# Mutating an antibody Fv against NrdH-redoxin

The binding site on NrdH-redoxin mixes hydrophobic side chains with acidic residues and lysines, spread over a helix and its flanking loops. A binder has to cover the greasy parts without stranding the nearby charges away from water or a partner.

Target sequence: MTIYTSPSCTNCQALKAYLKNKGIDFKEIDVSIDQDAFSKVVIKTKKMELPIIEYKDKYLVGFNINEIEKLYE

Starting Fv: VH: QVQLQESGPGLVKPSETLSLTCTVSGGSISTDHVVWGWIRQPPGKGLEWIGSIRYSGRTKYNPSLKSRVTISVDTSKNQFSLKMNSMTAADTAVYYCARSLLFASEDSDEPFPAPVNYWGQGTLVTVSS VL: QSALTQPPSVSGAPGQRVAISCTGSSASISDGNYVHWYQQLPRTAPKLLIYGNNIRTSGVPDRFSGSQSGTSASLVITGLQPEDEADYFCQSWDDSLKAAVFGTGTKVTVL

Structure prediction before any mutation:
Amino acid sequence: MTIYTSPSCTNCQALKAYLKNKGIDFKEIDVSIDQDAFSKVVIKTKKMELPIIEYKDKYLVGFNINEIEKLYE
Amino acid sequence: QVQLQESGPGLVKPSETLSLTCTVSGGSISTDHVVWGWIRQPPGKGLEWIGSIRYSGRTKYNPSLKSRVTISVDTSKNQFSLKMNSMTAADTAVYYCARSLLFASEDSDEPFPAPVNYWGQGTLVTVSS
Amino acid sequence: QSALTQPPSVSGAPGQRVAISCTGSSASISDGNYVHWYQQLPRTAPKLLIYGNNIRTSGVPDRFSGSQSGTSASLVITGLQPEDEADYFCQSWDDSLKAAVFGTGTKVTVL
Repeated sequence: MTIYTSPSCTNCQALKAYLKNKGIDFKEIDVSIDQDAFSKVVIKTKKMELPIIEYKDKYLVGFNINEIEKLYE
Repeated sequence: QVQLQESGPGLVKPSETLSLTCTVSGGSISTDHVVWGWIRQPPGKGLEWIGSIRYSGRTKYNPSLKSRVTISVDTSKNQFSLKMNSMTAADTAVYYCARSLLFASEDSDEPFPAPVNYWGQGTLVTVSS
Repeated sequence: QSALTQPPSVSGAPGQRVAISCTGSSASISDGNYVHWYQQLPRTAPKLLIYGNNIRTSGVPDRFSGSQSGTSASLVITGLQPEDEADYFCQSWDDSLKAAVFGTGTKVTVL
């Protein structure tokens, strides 16, 4: 699981806390630094919004627990 | 670190063609998901986007300038360039080369350039009558 | 028209809050047309400050923030410092013009 975040993003902090509490491992990309990586994912999501979750070629924009749980179904 | 540097004449006669080159250093011009572009700023005024080019040669131009503008890329020299025909006094400006990210939206058929995350230092071009 | 309009100038004393509006249209500022902000110090090239409405670039102080609502965007500087004296430009993609468009620019003066 790869997540796209920034230091100023409140929902990004909430997402990280949720994933840590569930014991879900993730790679974090800070888009305040790595803008090129964010551009590549936004071309797919068509939304320049945070957080973004990438899992097995699926993309979620925003923090929604119900949508996250559907990724594992 | 990617760096951009403009080069070319600072003085152009009316009706003649402006020719500028941007040299890219600290990185390759052959980079996916970015575009290389030109933006100008008349003295004491705002910024105007001229156009952009992908390393493949695909261009996008400001429709207000498209009839007079050609942007090209030379990947072997790590350079891209601007030609602007029929220069007038209204074209006097600082010309910047730029590296822009590509983004997409559901309202667009293809990716568009934004934001500009690297700028050259700019070169003043004066059109004297 | 689809031009991005900004106030020509704003001013504040050190430590104060200033806000810069960027007014567009549904073709230039919307859910799919995000706003980016640039700082231009005197006699220098612009520098990317904020992109995607509210994402600060690395190295930008957290006293800078951006937001978007409807067809308008805002850049806010809290705790104004002398080094913030500059020109500020918003930028978006305009779907009707098929062009990148820059705002009219705002000069921030620190008193």

All structures and binding effects here were model predictions, and experiments might show something different. Numbering is sequential along each chain. HC and LC mark the antibody's heavy and light chains, and residues without a prefix belong to the target. Each mutant was made from the running best, initially the starting Fv, and compared with it.

## HC R99H

HC R99H, in CDR-H3, reduced predicted binding. The arginine had formed a salt bridge with D36, whereas histidine kept no stable contact, probably because it is shorter and mostly uncharged.

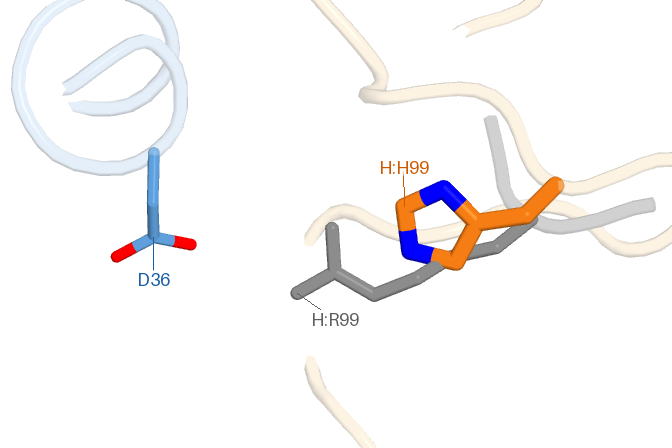
HC R99H near D36, with the old side chain in gray, the new one in orange and the target in blue. Each close-up shows one of several predicted models, with close polar atoms joined by dashes; the text follows the consensus of the predictions, so the two can differ.

## HC L102P/F103E

Predicted binding was essentially unchanged by HC L102P/F103E in CDR-H3. Proline gave up a backbone hydrogen bond to S39 but rested against S39 and I43. The phenylalanine had covered F38, S39, V42 and M48, while glutamate reached only M48, which HC P115 now also met. Either the ring contributed little or the new packing compensated.

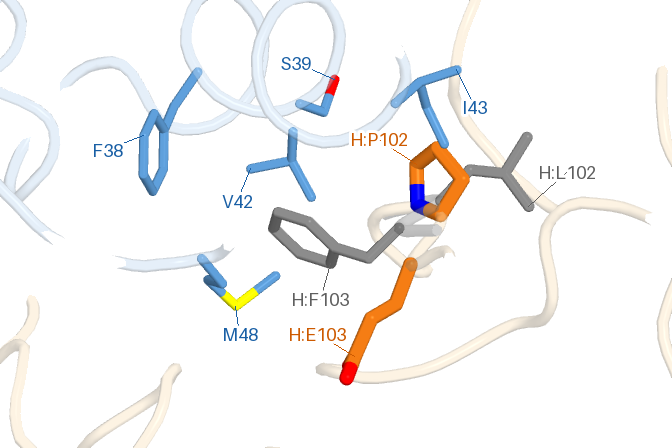
HC L102P/F103E with F38, S39, V42, I43 and M48.

## HC L102S / LC Y34T

HC L102S with LC Y34T was predicted to be severely damaging. The CDR-L1 tyrosine had lain against K47, M48 and E49, hydrogen-bonding to E49 and the M48 backbone; threonine retained only M48 packing. Serine lost the backbone bond to S39, and neighboring residues lost contact with I43, K46 and M48. Either mutation could have contributed.

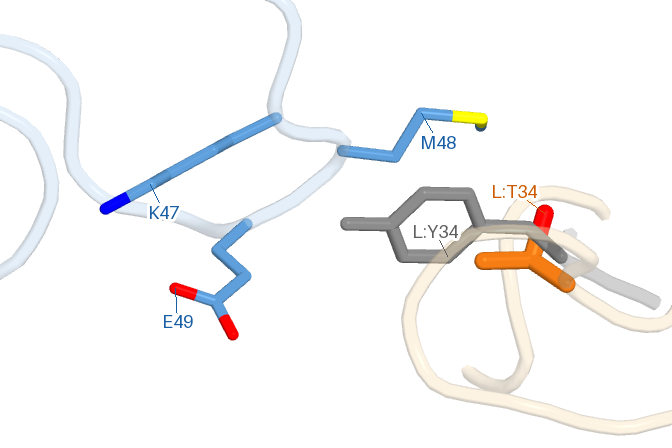
LC Y34T with K47, M48 and E49.

## LC Y34I

LC Y34I alone sharply reduced predicted binding. Isoleucine packed against M48 but made none of the tyrosine's hydrogen bonds, and HC E106 left K46. A compact hydrophobic group apparently lacked the reach and polar tip suited to this loop.

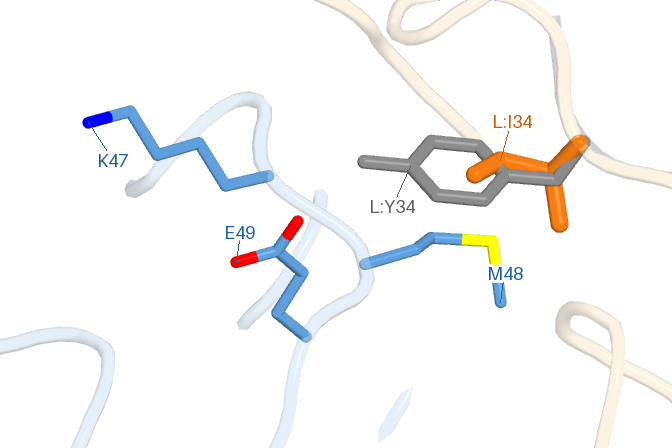
LC Y34I with K47, M48 and E49.

## HC S105Q / LC Y34R

The pair HC S105Q / LC Y34R was expected to reduce affinity. Arginine preserved the packing and backbone bond at M48 and formed a salt bridge with E49, but missed K47. Glutamine in CDR-H3 merely grazed I43, as serine had K46. Other residues' contacts with I43, K46 and M48 disappeared. The retained polar bonds may explain why the predicted loss was smaller than with isoleucine.

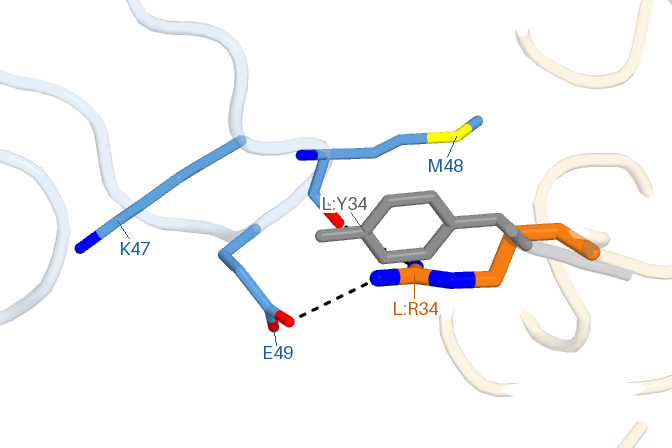
LC Y34R with K47, M48 and E49.

## HC F103S/A104V

HC F103S/A104V improved predicted binding and became the running best. Serine surrendered nearly all the phenylalanine's packing, while valine extended the alanine's contact with I43 to include K46. HC E106 traded packing against K46 for a salt bridge with K47. CDR-H3 may have settled better against the lysines, though neither mutation was tested alone.

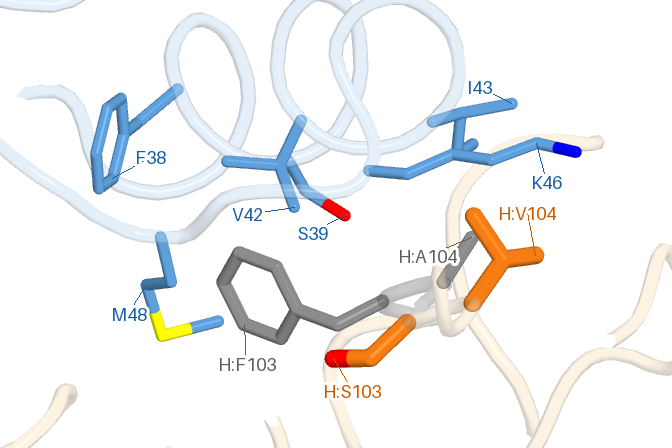
HC F103S/A104V with F38, S39, V42, I43, K46 and M48.

## LC T57P

LC T57P, in CDR-L2, was predicted to be tolerated but brought no gain, so it was not kept. Both residues only brushed S32 and Q35, suggesting that little depended on this side chain.

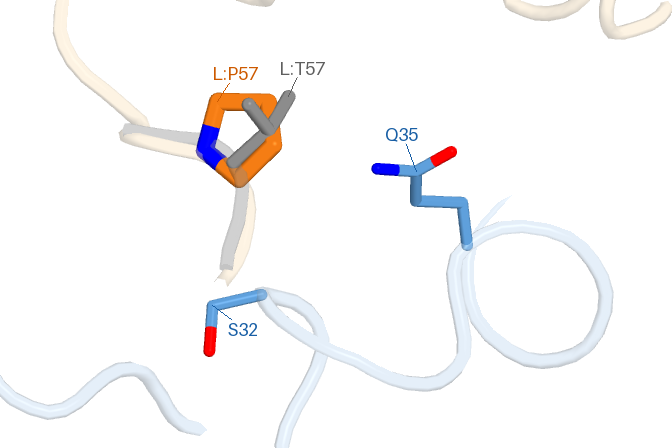
LC T57P with S32 and Q35.

## HC H33R/D109W

Predicted binding was reduced by HC H33R/D109W. In CDR-H1, arginine kept the histidine's packing against K40 and added I43, but lost a backbone bond to S39. In CDR-H3, tryptophan removed the aspartate's salt bridge with K46 and found no lasting partner. HC N117 also lost its hydrogen bond to Q35. The added packing probably could not repay these polar losses.

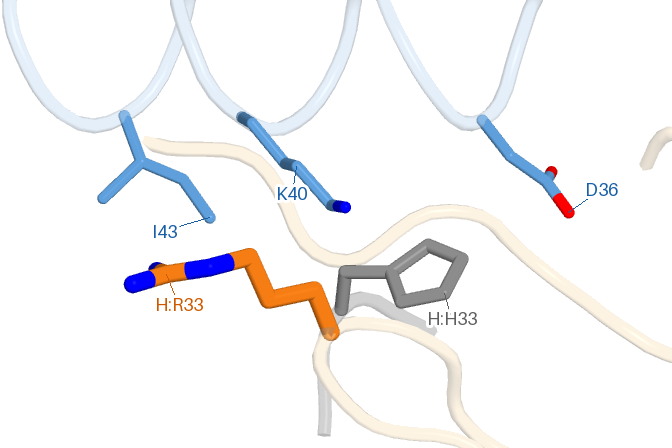
HC H33R with D36, K40 and I43.

## HC P111L

HC P111L left predicted binding about the same and was not carried forward. Neither residue engaged the target consistently from this part of CDR-H3.

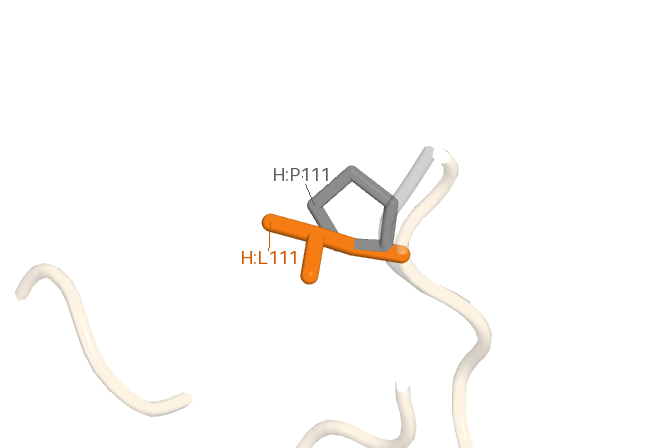
HC P111L, with no target residue close enough to draw.

## HC R99Y/S105D

A large drop in affinity was expected for HC R99Y/S105D. Like histidine, tyrosine forfeited the salt bridge with D36, and aspartate only skimmed I43 and K46. HC F112 gained M48, but HC V104 lost its packing and HC E106 its bridge to K47. The result again suggested that D36 favored a positive partner, although the aspartate may have shared responsibility.

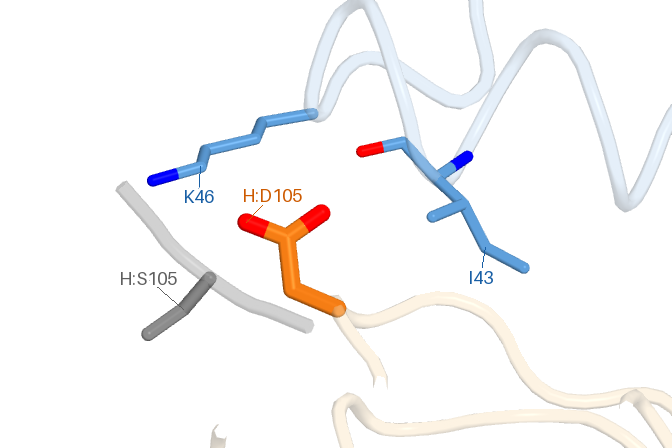
HC S105D with I43 and K46, the old binder overlaid on the new pose.

## LC G52I

LC G52I, in CDR-L2, was predicted to be highly damaging. Glycine had scarcely met M48, whereas isoleucine packed against F38 and M48, and LC I55 gained V31. However, HC V104 lost I43, and both HC E106 and LC Y34 lost K47. The added bulk plausibly shifted the target against both chains.

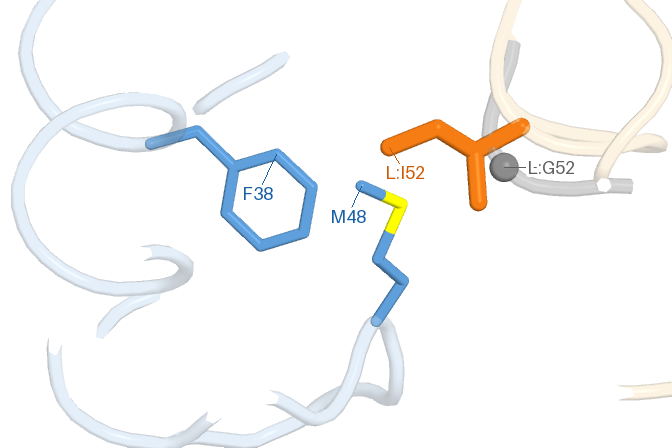
LC G52I with F38 and M48.

## LC I55L/S58V

Predicted binding fell steeply with LC I55L/S58V in CDR-L2. Leucine still lay against F38 and L50, and valine kept the serine's backbone bond to S32 and packing against I33. Only the contact of framework residue LC Y51 with M48 vanished, which hardly explained so large an effect.

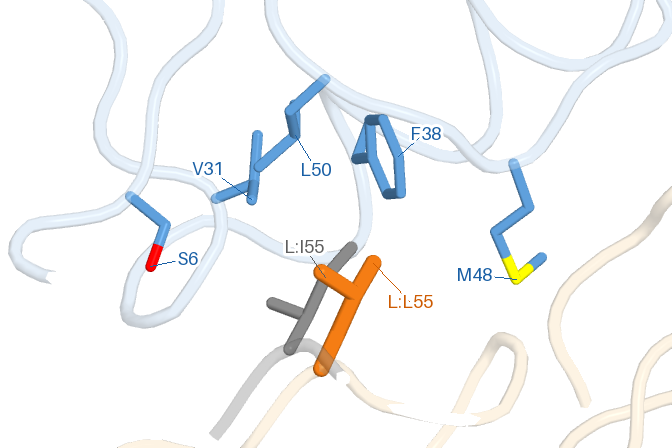
LC I55L with S6, V31, F38, M48 and L50.

## HC S105A

HC S105A had no clear effect on predicted binding and was set aside. Alanine, like serine, only grazed K46, so the hydroxyl seemed dispensable. A new backbone hydrogen bond from HC S108 to K46 brought no evident benefit.

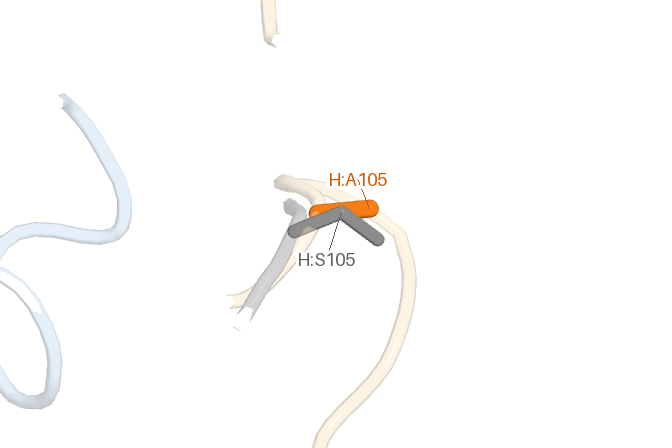
HC S105A, with no target residue close enough to draw.

## HC L101I / LC Y34D

Combining HC L101I with LC Y34D greatly reduced predicted binding. The CDR-H3 isoleucine loosened the leucine's packing against Q35 and S39. Aspartate kept only M48 of the tyrosine's partners and may have been repelled by E49. Contacts with I43, K47 and M48 were also lost elsewhere.

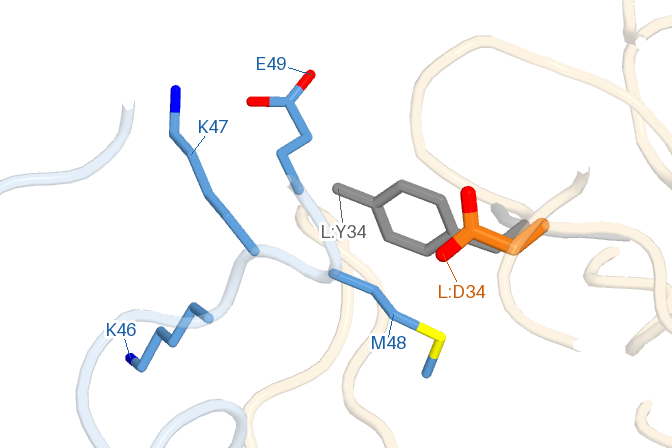
LC Y34D with K46, K47, M48 and E49.

## HC L101S / LC Y34W

HC L101S / LC Y34W was expected to reduce affinity substantially. Tryptophan spread over V42, K46, K47 and M48 but made neither tyrosine hydrogen bond. Serine exchanged the leucine's packing for a hydrogen bond to D36, which HC N117 also bonded, while HC L102 lost I43. Aromatic bulk seemed a poor substitute for the tyrosine's hydroxyl, though the missing leucine could also have mattered.

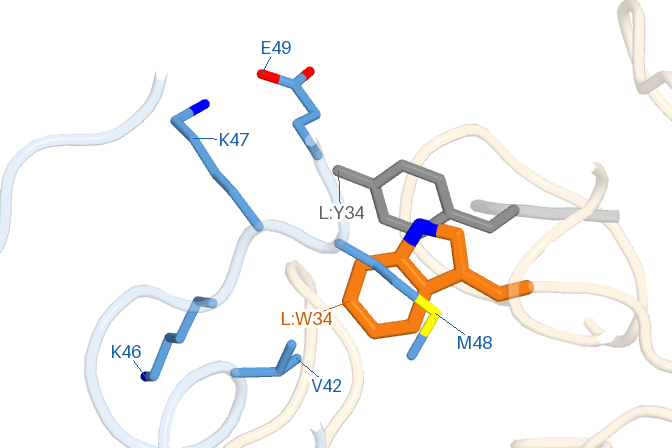
LC Y34W with V42, K46, K47, M48 and E49.

## HC P115Y

HC P115Y, in CDR-H3, was predicted to be advantageous and became the running best. Proline had hardly reached M48, whereas tyrosine packed against both M48 and Q35. The ring probably filled available space, outweighing the lost hydrogen bond between HC N117 and Q35.

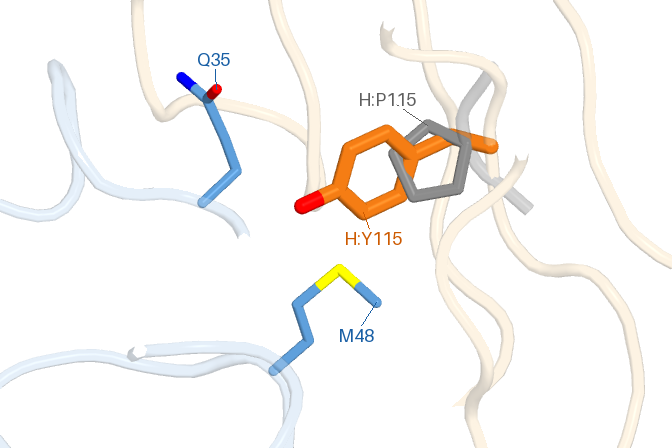
HC P115Y with Q35 and M48.

## The final design

The best design overall carried HC F103S/A104V/P115Y and an unchanged LC. Its predicted binding was much better than that of the starting Fv, and its interface was modelled with confidence.

Final sequence: VH: QVQLQESGPGLVKPSETLSLTCTVSGGSISTDHVVWGWIRQPPGKGLEWIGSIRYSGRTKYNPSLKSRVTISVDTSKNQFSLKMNSMTAADTAVYYCARSLLSVSEDSDEPFPAYVNYWGQGTLVTVSS VL: QSALTQPPSVSGAPGQRVAISCTGSSASISDGNYVHWYQQLPRTAPKLLIYGNNIRTSGVPDRFSGSQSGTSASLVITGLQPEDEADYFCQSWDDSLKAAVFGTGTKVTVL

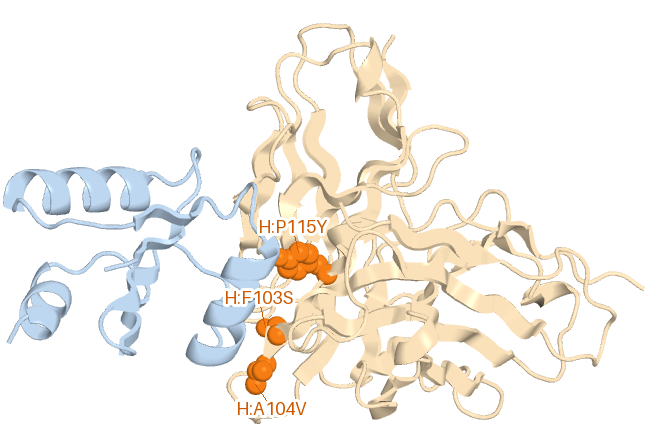
The final complex, with the target in pale blue, the binder in pale orange and side chains differing from the start as orange spheres.

## What the target wants from a binder

The predictions favored hydrophobic cover around M48, edged by matched charges. LC Y34 supplied a ring and a hydrogen-bonding tip for the K47–E49 loop, and every mutant replacing it fared worse. HC Y115 added aromatic packing across Q35 and M48. Aliphatic side chains lined the rest: HC L101 at Q35 and S39, HC V104 (introduced with HC S103) at I43 and K46, and LC I55 at F38 and L50.

Among the charges, the predictions favored HC R99 opposite D36, and the final model paired acidic HC E106 and HC D109 with K47 and K46. Backbone hydrogen bonds joined HC L102 to S39 and LC S58 to S32.

They argued against removing those charge pairs, putting bulk at LC G52, or assuming that a conservative-looking pair such as LC I55L/S58V was safe. Added packing was favored only where the surrounding interface stayed largely intact.